# Antibody Fv design against Hydra TNF receptor-associated factor 6-A-like

This site on TNF receptor-associated factor 6-A-like from Hydra vulgaris poses a mixed chemical problem: an antibody must cover hydrophobic side chains while accommodating the acidic and basic residues around them. All structures and outcomes here are computed predictions, and nothing has been measured.

Target sequence: MESLDAEKFGGFDVHFLQELSDDHECPICKLALRKPILTKCGHRLCLSCSEEMRKRKNGVLVCPLDNTNLKPEQTFRDKAIERAVLQLKVKCNNFLKSCQWTGELKRIDV

Starting Fv: VH: QVQLQESGPGLVKPSETLSLTCAVSGHAIKKGIVVGWIRQPPGRGLEWIGSIESSGSTKTNPSLKSRATISVDTSKNQFSLKLNSVTAADTAVYYCARIIGLLILIAYWGQGTLVTVSS VL: DIQLTQSPSFLSASVGDRVTIICRASQGISDLLAWYQQKPGKAPKLLIYAASKLQSGVPSRFSGSGSGTEFTLTISSLQPEDFATYYCQQTVSEPLTFGQGTKVEIK

Heavy and light chain residues carry the prefixes H: and L:, and target residues have none. Numbering runs sequentially along each chain. Each variant is built on and compared with the reference, the best design so far, which is initially the starting Fv.

Variant 1. H:I100->Y/H:L105->I is predicted to diminish binding sharply. In CDR-H3, H:I100 rests against F9, I28 and C29, and H:L105 against F9. The variant has no reliable placement on the target. Tyrosine's bulk or isoleucine's branching may fit this hydrophobic patch poorly.

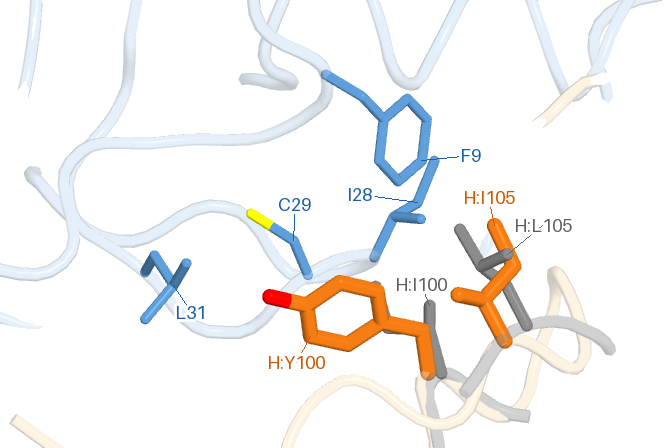
H:I100->Y/H:L105->I beside F9, I28, C29 and L31, with old side chains gray, new ones orange and target residues blue. Throughout, dashed lines are the polar contacts of just the one model drawn; the text counts only contacts that most of the models share.

Variant 2. H:I33->F/L:T91->D is far inferior by the score. H:I33 in CDR-H1 lies against K30, while L:T91 in CDR-L3 hydrogen-bonds to the R56 backbone. Aspartate might seem a natural partner for arginine, but the model cannot settle on a complex, so the new contacts are unknown.

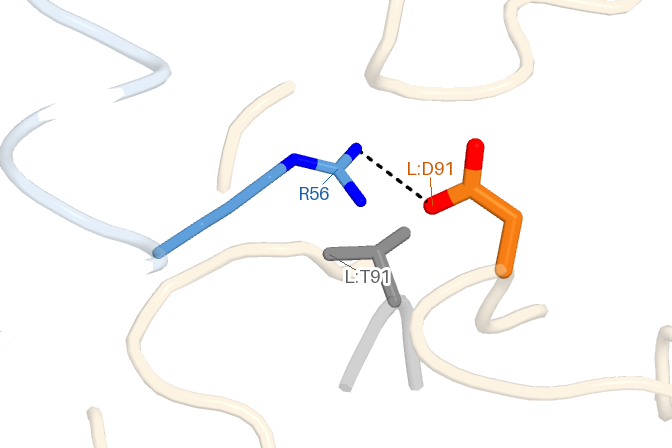
L:T91->D beside R56.

Variant 3. With L:Y49->F/L:A50->H/L:T91->W, predicted binding is weaker. Framework residue L:Y49 covers F9 and E52, and L:A50 in CDR-L2 grazes E52 and K55. Two small side chains become rings, possibly crowding the target helix, though the docking is too uncertain to tell.

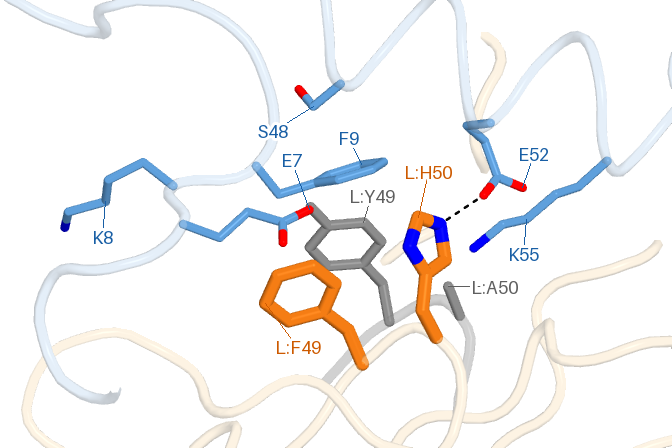
L:Y49->F/L:A50->H near F9, E52 and K55.

Variant 4. H:L103->D/H:I104->V/L:L32->V is predicted to bind much more weakly. H:L103 in CDR-H3 nestles among F9, I28, E52, M53 and R56. H:I104 brushes R56, and L:L32 in CDR-L1 leans on it. No dependable complex emerges, plausibly because a carboxylate is costly to bury in leucine's place.

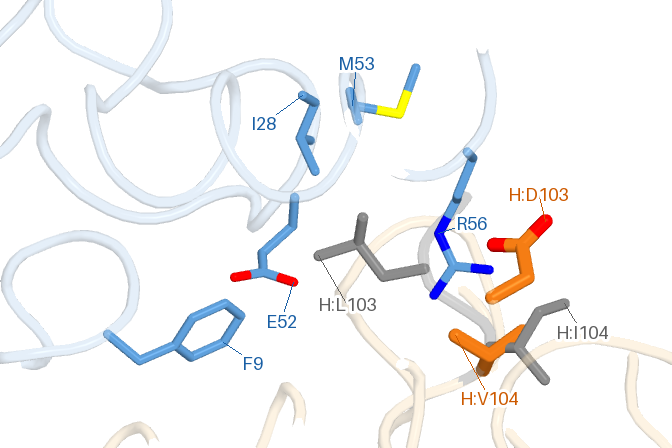
H:L103->D/H:I104->V laid onto the earlier design's pose, with F9, I28, E52, M53 and R56.

Variant 5. Predicted binding is far weaker for H:R98->I/H:I100->M. H:R98 in CDR-H3 hydrogen-bonds to the C29 backbone, which an isoleucine side chain cannot do, and methionine puts a more flexible chain on the hydrophobic patch. Either could explain why the Fv finds no clear position.

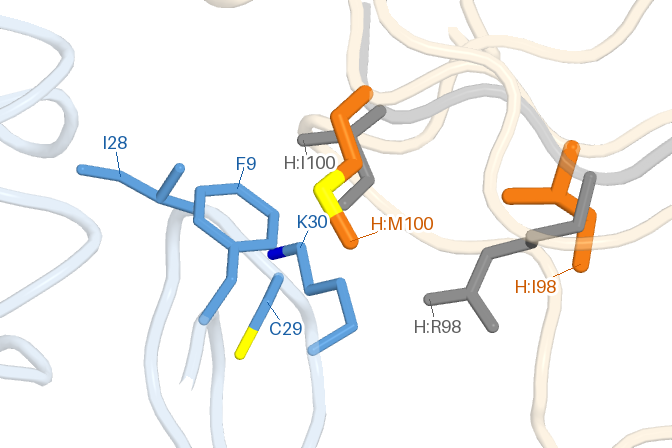
H:R98->I/H:I100->M with F9, I28, C29 and K30.

Variant 6. H:L103->E/H:I104->L is predicted to diminish binding greatly. Glutamate reaches further than aspartate but still brings negative charge toward F9, I28, M53 and the acidic E52. The placement is again unreliable, and the charge is a likelier cause than the conservative change beside R56.

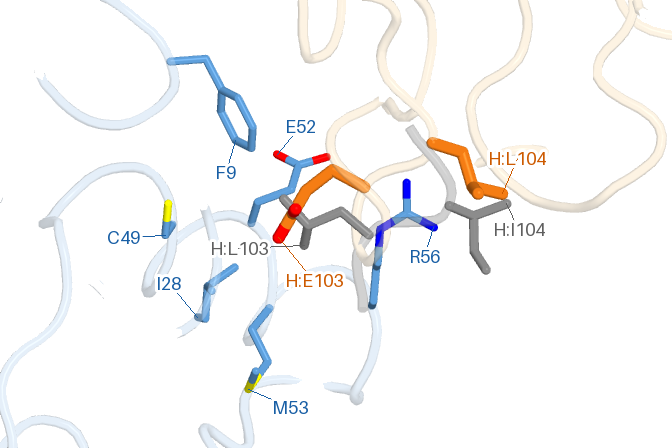
H:L103->E/H:I104->L near F9, I28, E52, M53 and R56.

Variant 7. H:I104->F/H:Y108->N is predicted to boost binding and becomes the reference. H:F104 only skims R56, as isoleucine did. H:N108 in CDR-H3 keeps tyrosine's hydrogen bond to D13 without its packing. New hydrogen bonds join H:Q1 to V14, H:V2 to D13 and H:H27 to E25, suggesting that the heavy chain settles closer.

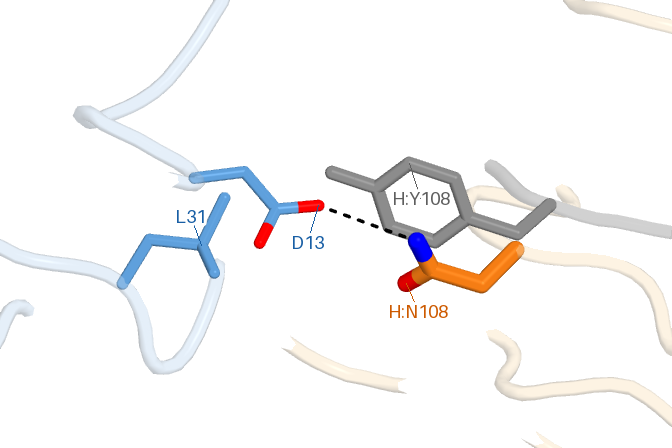
H:Y108->N beside D13 and L31.

Variant 8. H:K31->A/H:R98->D/H:L103->M scores as far inferior. In the reference, H:K31 in CDR-H1 makes a backbone hydrogen bond with K30. The variant removes two positive charges, puts an acid near the C29 backbone and reshapes the central leucine. It yields no trustworthy complex, and the effects cannot be separated.

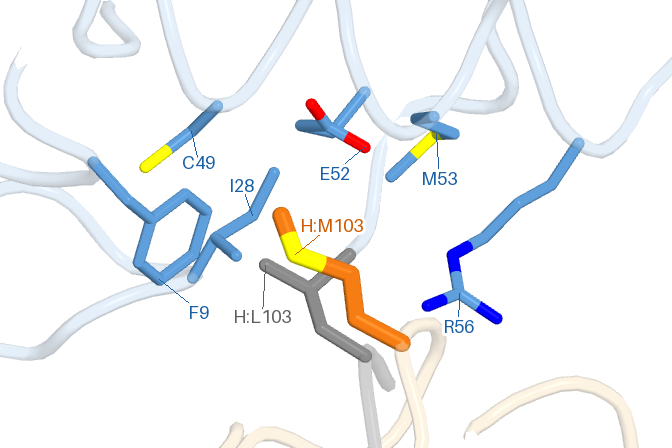
H:L103->M among F9, I28, E52, M53 and R56.

Variant 9. H:N108->Y/L:L32->F is predicted to bind more weakly. The restored tyrosine still hydrogen-bonds to D13, and L:F32 touches K55 and R56 just as leucine does. However, the three hydrogen bonds gained in variant 7 disappear, so the cost may lie in how the Fv sits overall.

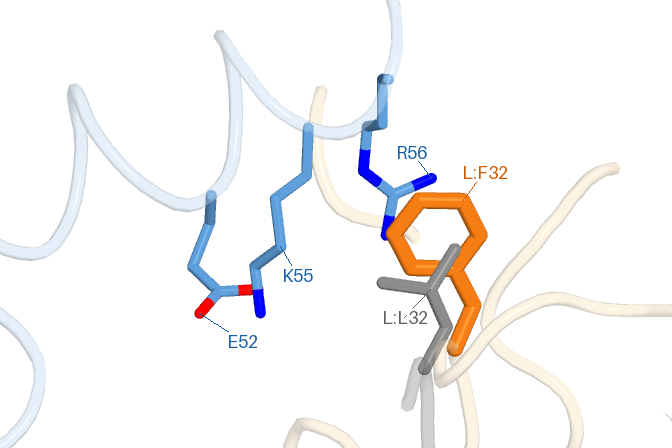
L:L32->F beside E52, K55 and R56.

Variant 10. For H:R98->Y/L:Y49->K, predicted binding is much weaker. H:Y98 preserves the bond to the C29 backbone and adds contact with K30. L:K49 lies against F9 and bonds to its backbone, but leaves E52. These reasonable local contacts come with the loss of the same three heavy chain hydrogen bonds.

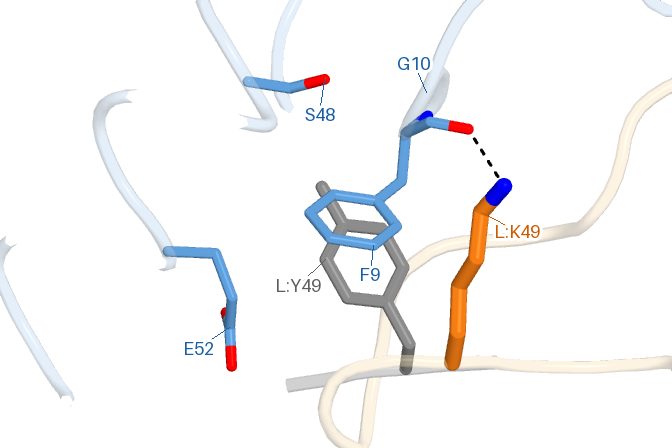
L:Y49->K near F9, G10, S48 and E52.

Variant 11. L:Q55->F/L:T91->F is far inferior by the score. L:Q55 in CDR-L2 lightly meets K8 and F9, whereas phenylalanine holds no steady contact. L:F91 keeps the backbone hydrogen bond with R56 but loses threonine's second bond to it, perhaps for want of a hydroxyl. H:H27 also lets go of E25 and K30.

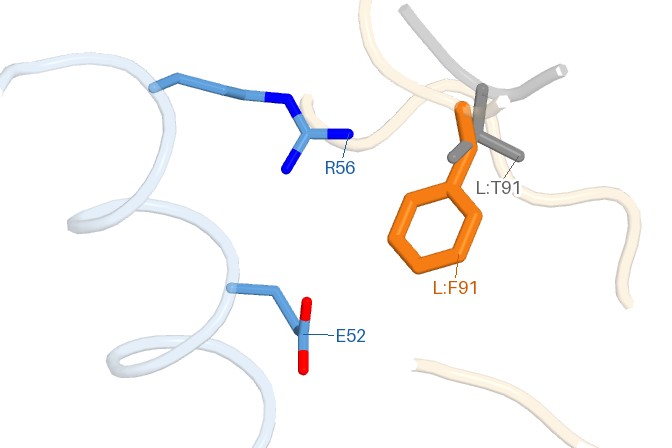
L:T91->F beside E52 and R56.

Variant 12. H:K30->R/L:T91->Y is predicted to weaken binding greatly. In CDR-H1, arginine retains lysine's salt bridge to E25 but not the one to D22. L:Y91 reaches E52 yet, like phenylalanine, gives up the second bond to R56. The bonds from H:Q1 to V14 and H:H27 to E25 also break.

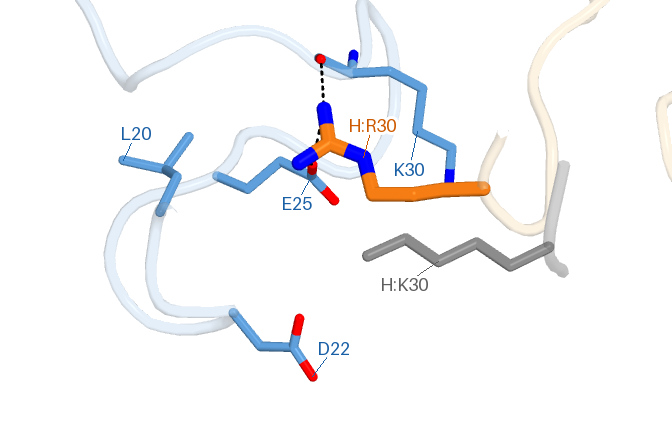
H:K30->R near D22, E25 and K30.

Variant 13. H:N108->W/L:D31->E/L:Y49->S is predicted to bind more tightly and is carried forward. H:W108 keeps the D13 hydrogen bond and adds packing on L31. L:E31 in CDR-L1 preserves the K55 salt bridge, while L:S49 only grazes F9 and E52. Removing the tyrosine ring may allow a closer approach, since L:A50 now presses on K55, H:F104 on R56 and H:L102 on I28. The gain comes despite lost polar contacts with V14, D22 and E25.

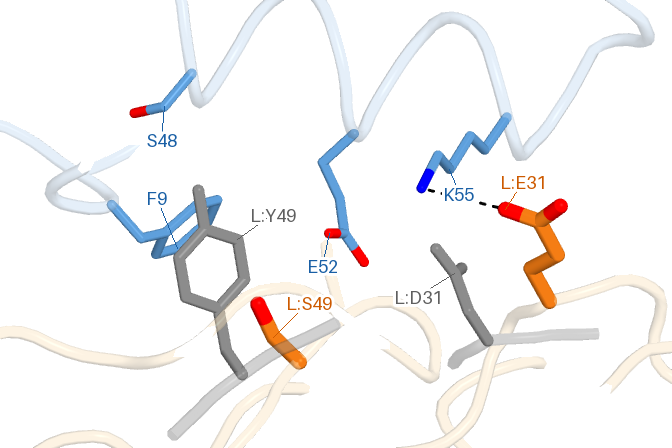
L:D31->E/L:Y49->S with F9, S48, E52 and K55.

Variant 14. H:K30->R/L:K53->D is superior by the score and becomes the reference. H:R30 keeps the E25 salt bridge, though it lies near the like-charged K30. In CDR-L2, L:K53 pairs with E51; aspartate pairs with K55 instead, taking over from L:E31 despite the nearby E52. L:A50 gains a backbone hydrogen bond with K55, and L:S56 bonds to the F9 backbone. The light chain rearrangement is the likelier source of the gain, but neither mutation is tested alone.

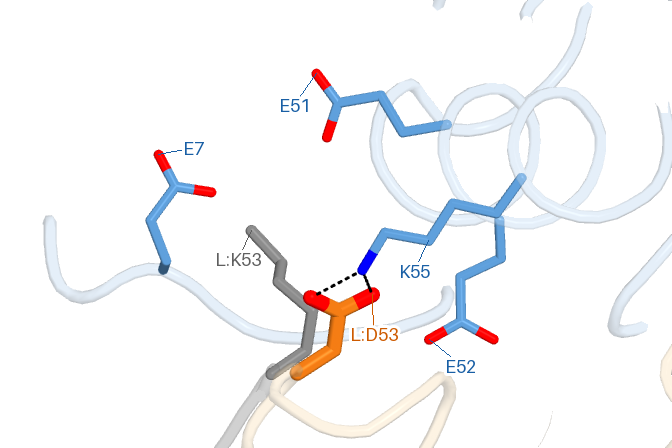
L:K53->D among E7, E51, E52 and K55.

Variant 15. L:E31->Q/L:S56->G leaves predicted binding about the same, and the reference stays. Glutamine lies along K55 as glutamate does, with no salt bridge left to lose. Glycine in CDR-L2 gives up serine's contact with K8 and its bond to F9, and the contacts do not explain why this costs so little.

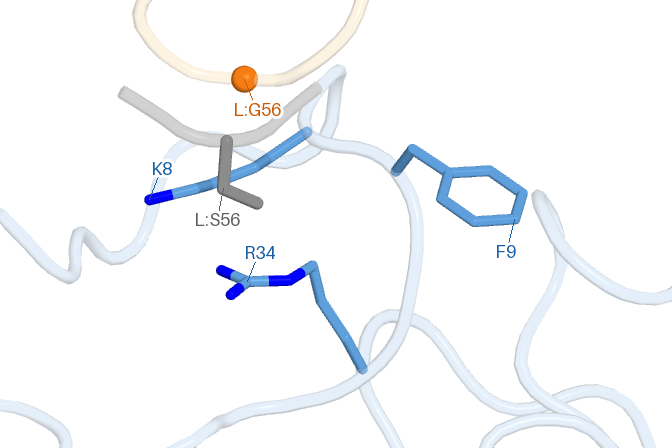
L:S56->G near K8, F9 and R34.

The best design is variant 14, carrying H:K30->R/H:I104->F/H:Y108->W/L:D31->E/L:Y49->S/L:K53->D. Its interface is modelled with confidence, and its predicted binding is far stronger than that of the starting Fv.

Final Fv: VH: QVQLQESGPGLVKPSETLSLTCAVSGHAIRKGIVVGWIRQPPGRGLEWIGSIESSGSTKTNPSLKSRATISVDTSKNQFSLKLNSVTAADTAVYYCARIIGLLFLIAWWGQGTLVTVSS VL: DIQLTQSPSFLSASVGDRVTIICRASQGISELLAWYQQKPGKAPKLLISAASDLQSGVPSRFSGSGSGTEFTLTISSLQPEDFATYYCQQTVSEPLTFGQGTKVEIK

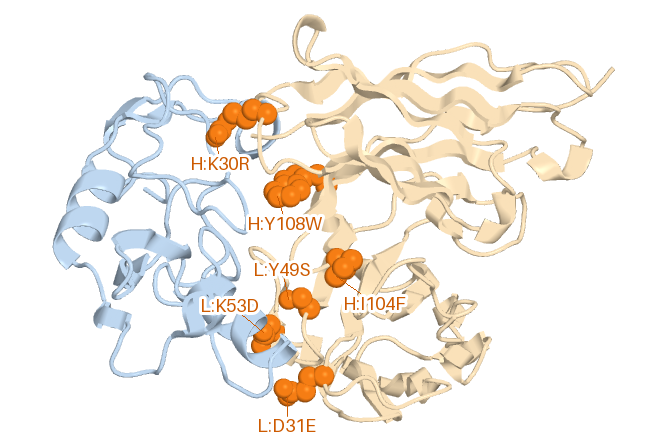
The whole final complex, with the target pale blue, the binder pale orange and side chains that differ from the start as orange spheres.

The predictions favor an aliphatic CDR-H3 core, with H:I100, H:L102, H:L103 and H:L105 covering F9, I28, C29 and M53. Around it they favor arginine at H:98 for the C29 backbone, a basic residue at H:30 for E25, and a hydrogen-bond donor at H:108 for D13, with tryptophan also reaching L31. Along the target helix, the preferred design has small residues at L:49 and L:50, an acid at L:53 for K55, and L:T91, L:L32 and H:F104 around R56. L:31 and L:56 appear tolerant.

The predictions argue against acids at H:103, replacing H:I100 or H:R98, and aromatic residues or aspartate at L:91. Every variant changes several residues, so these preferences are inferred from combinations.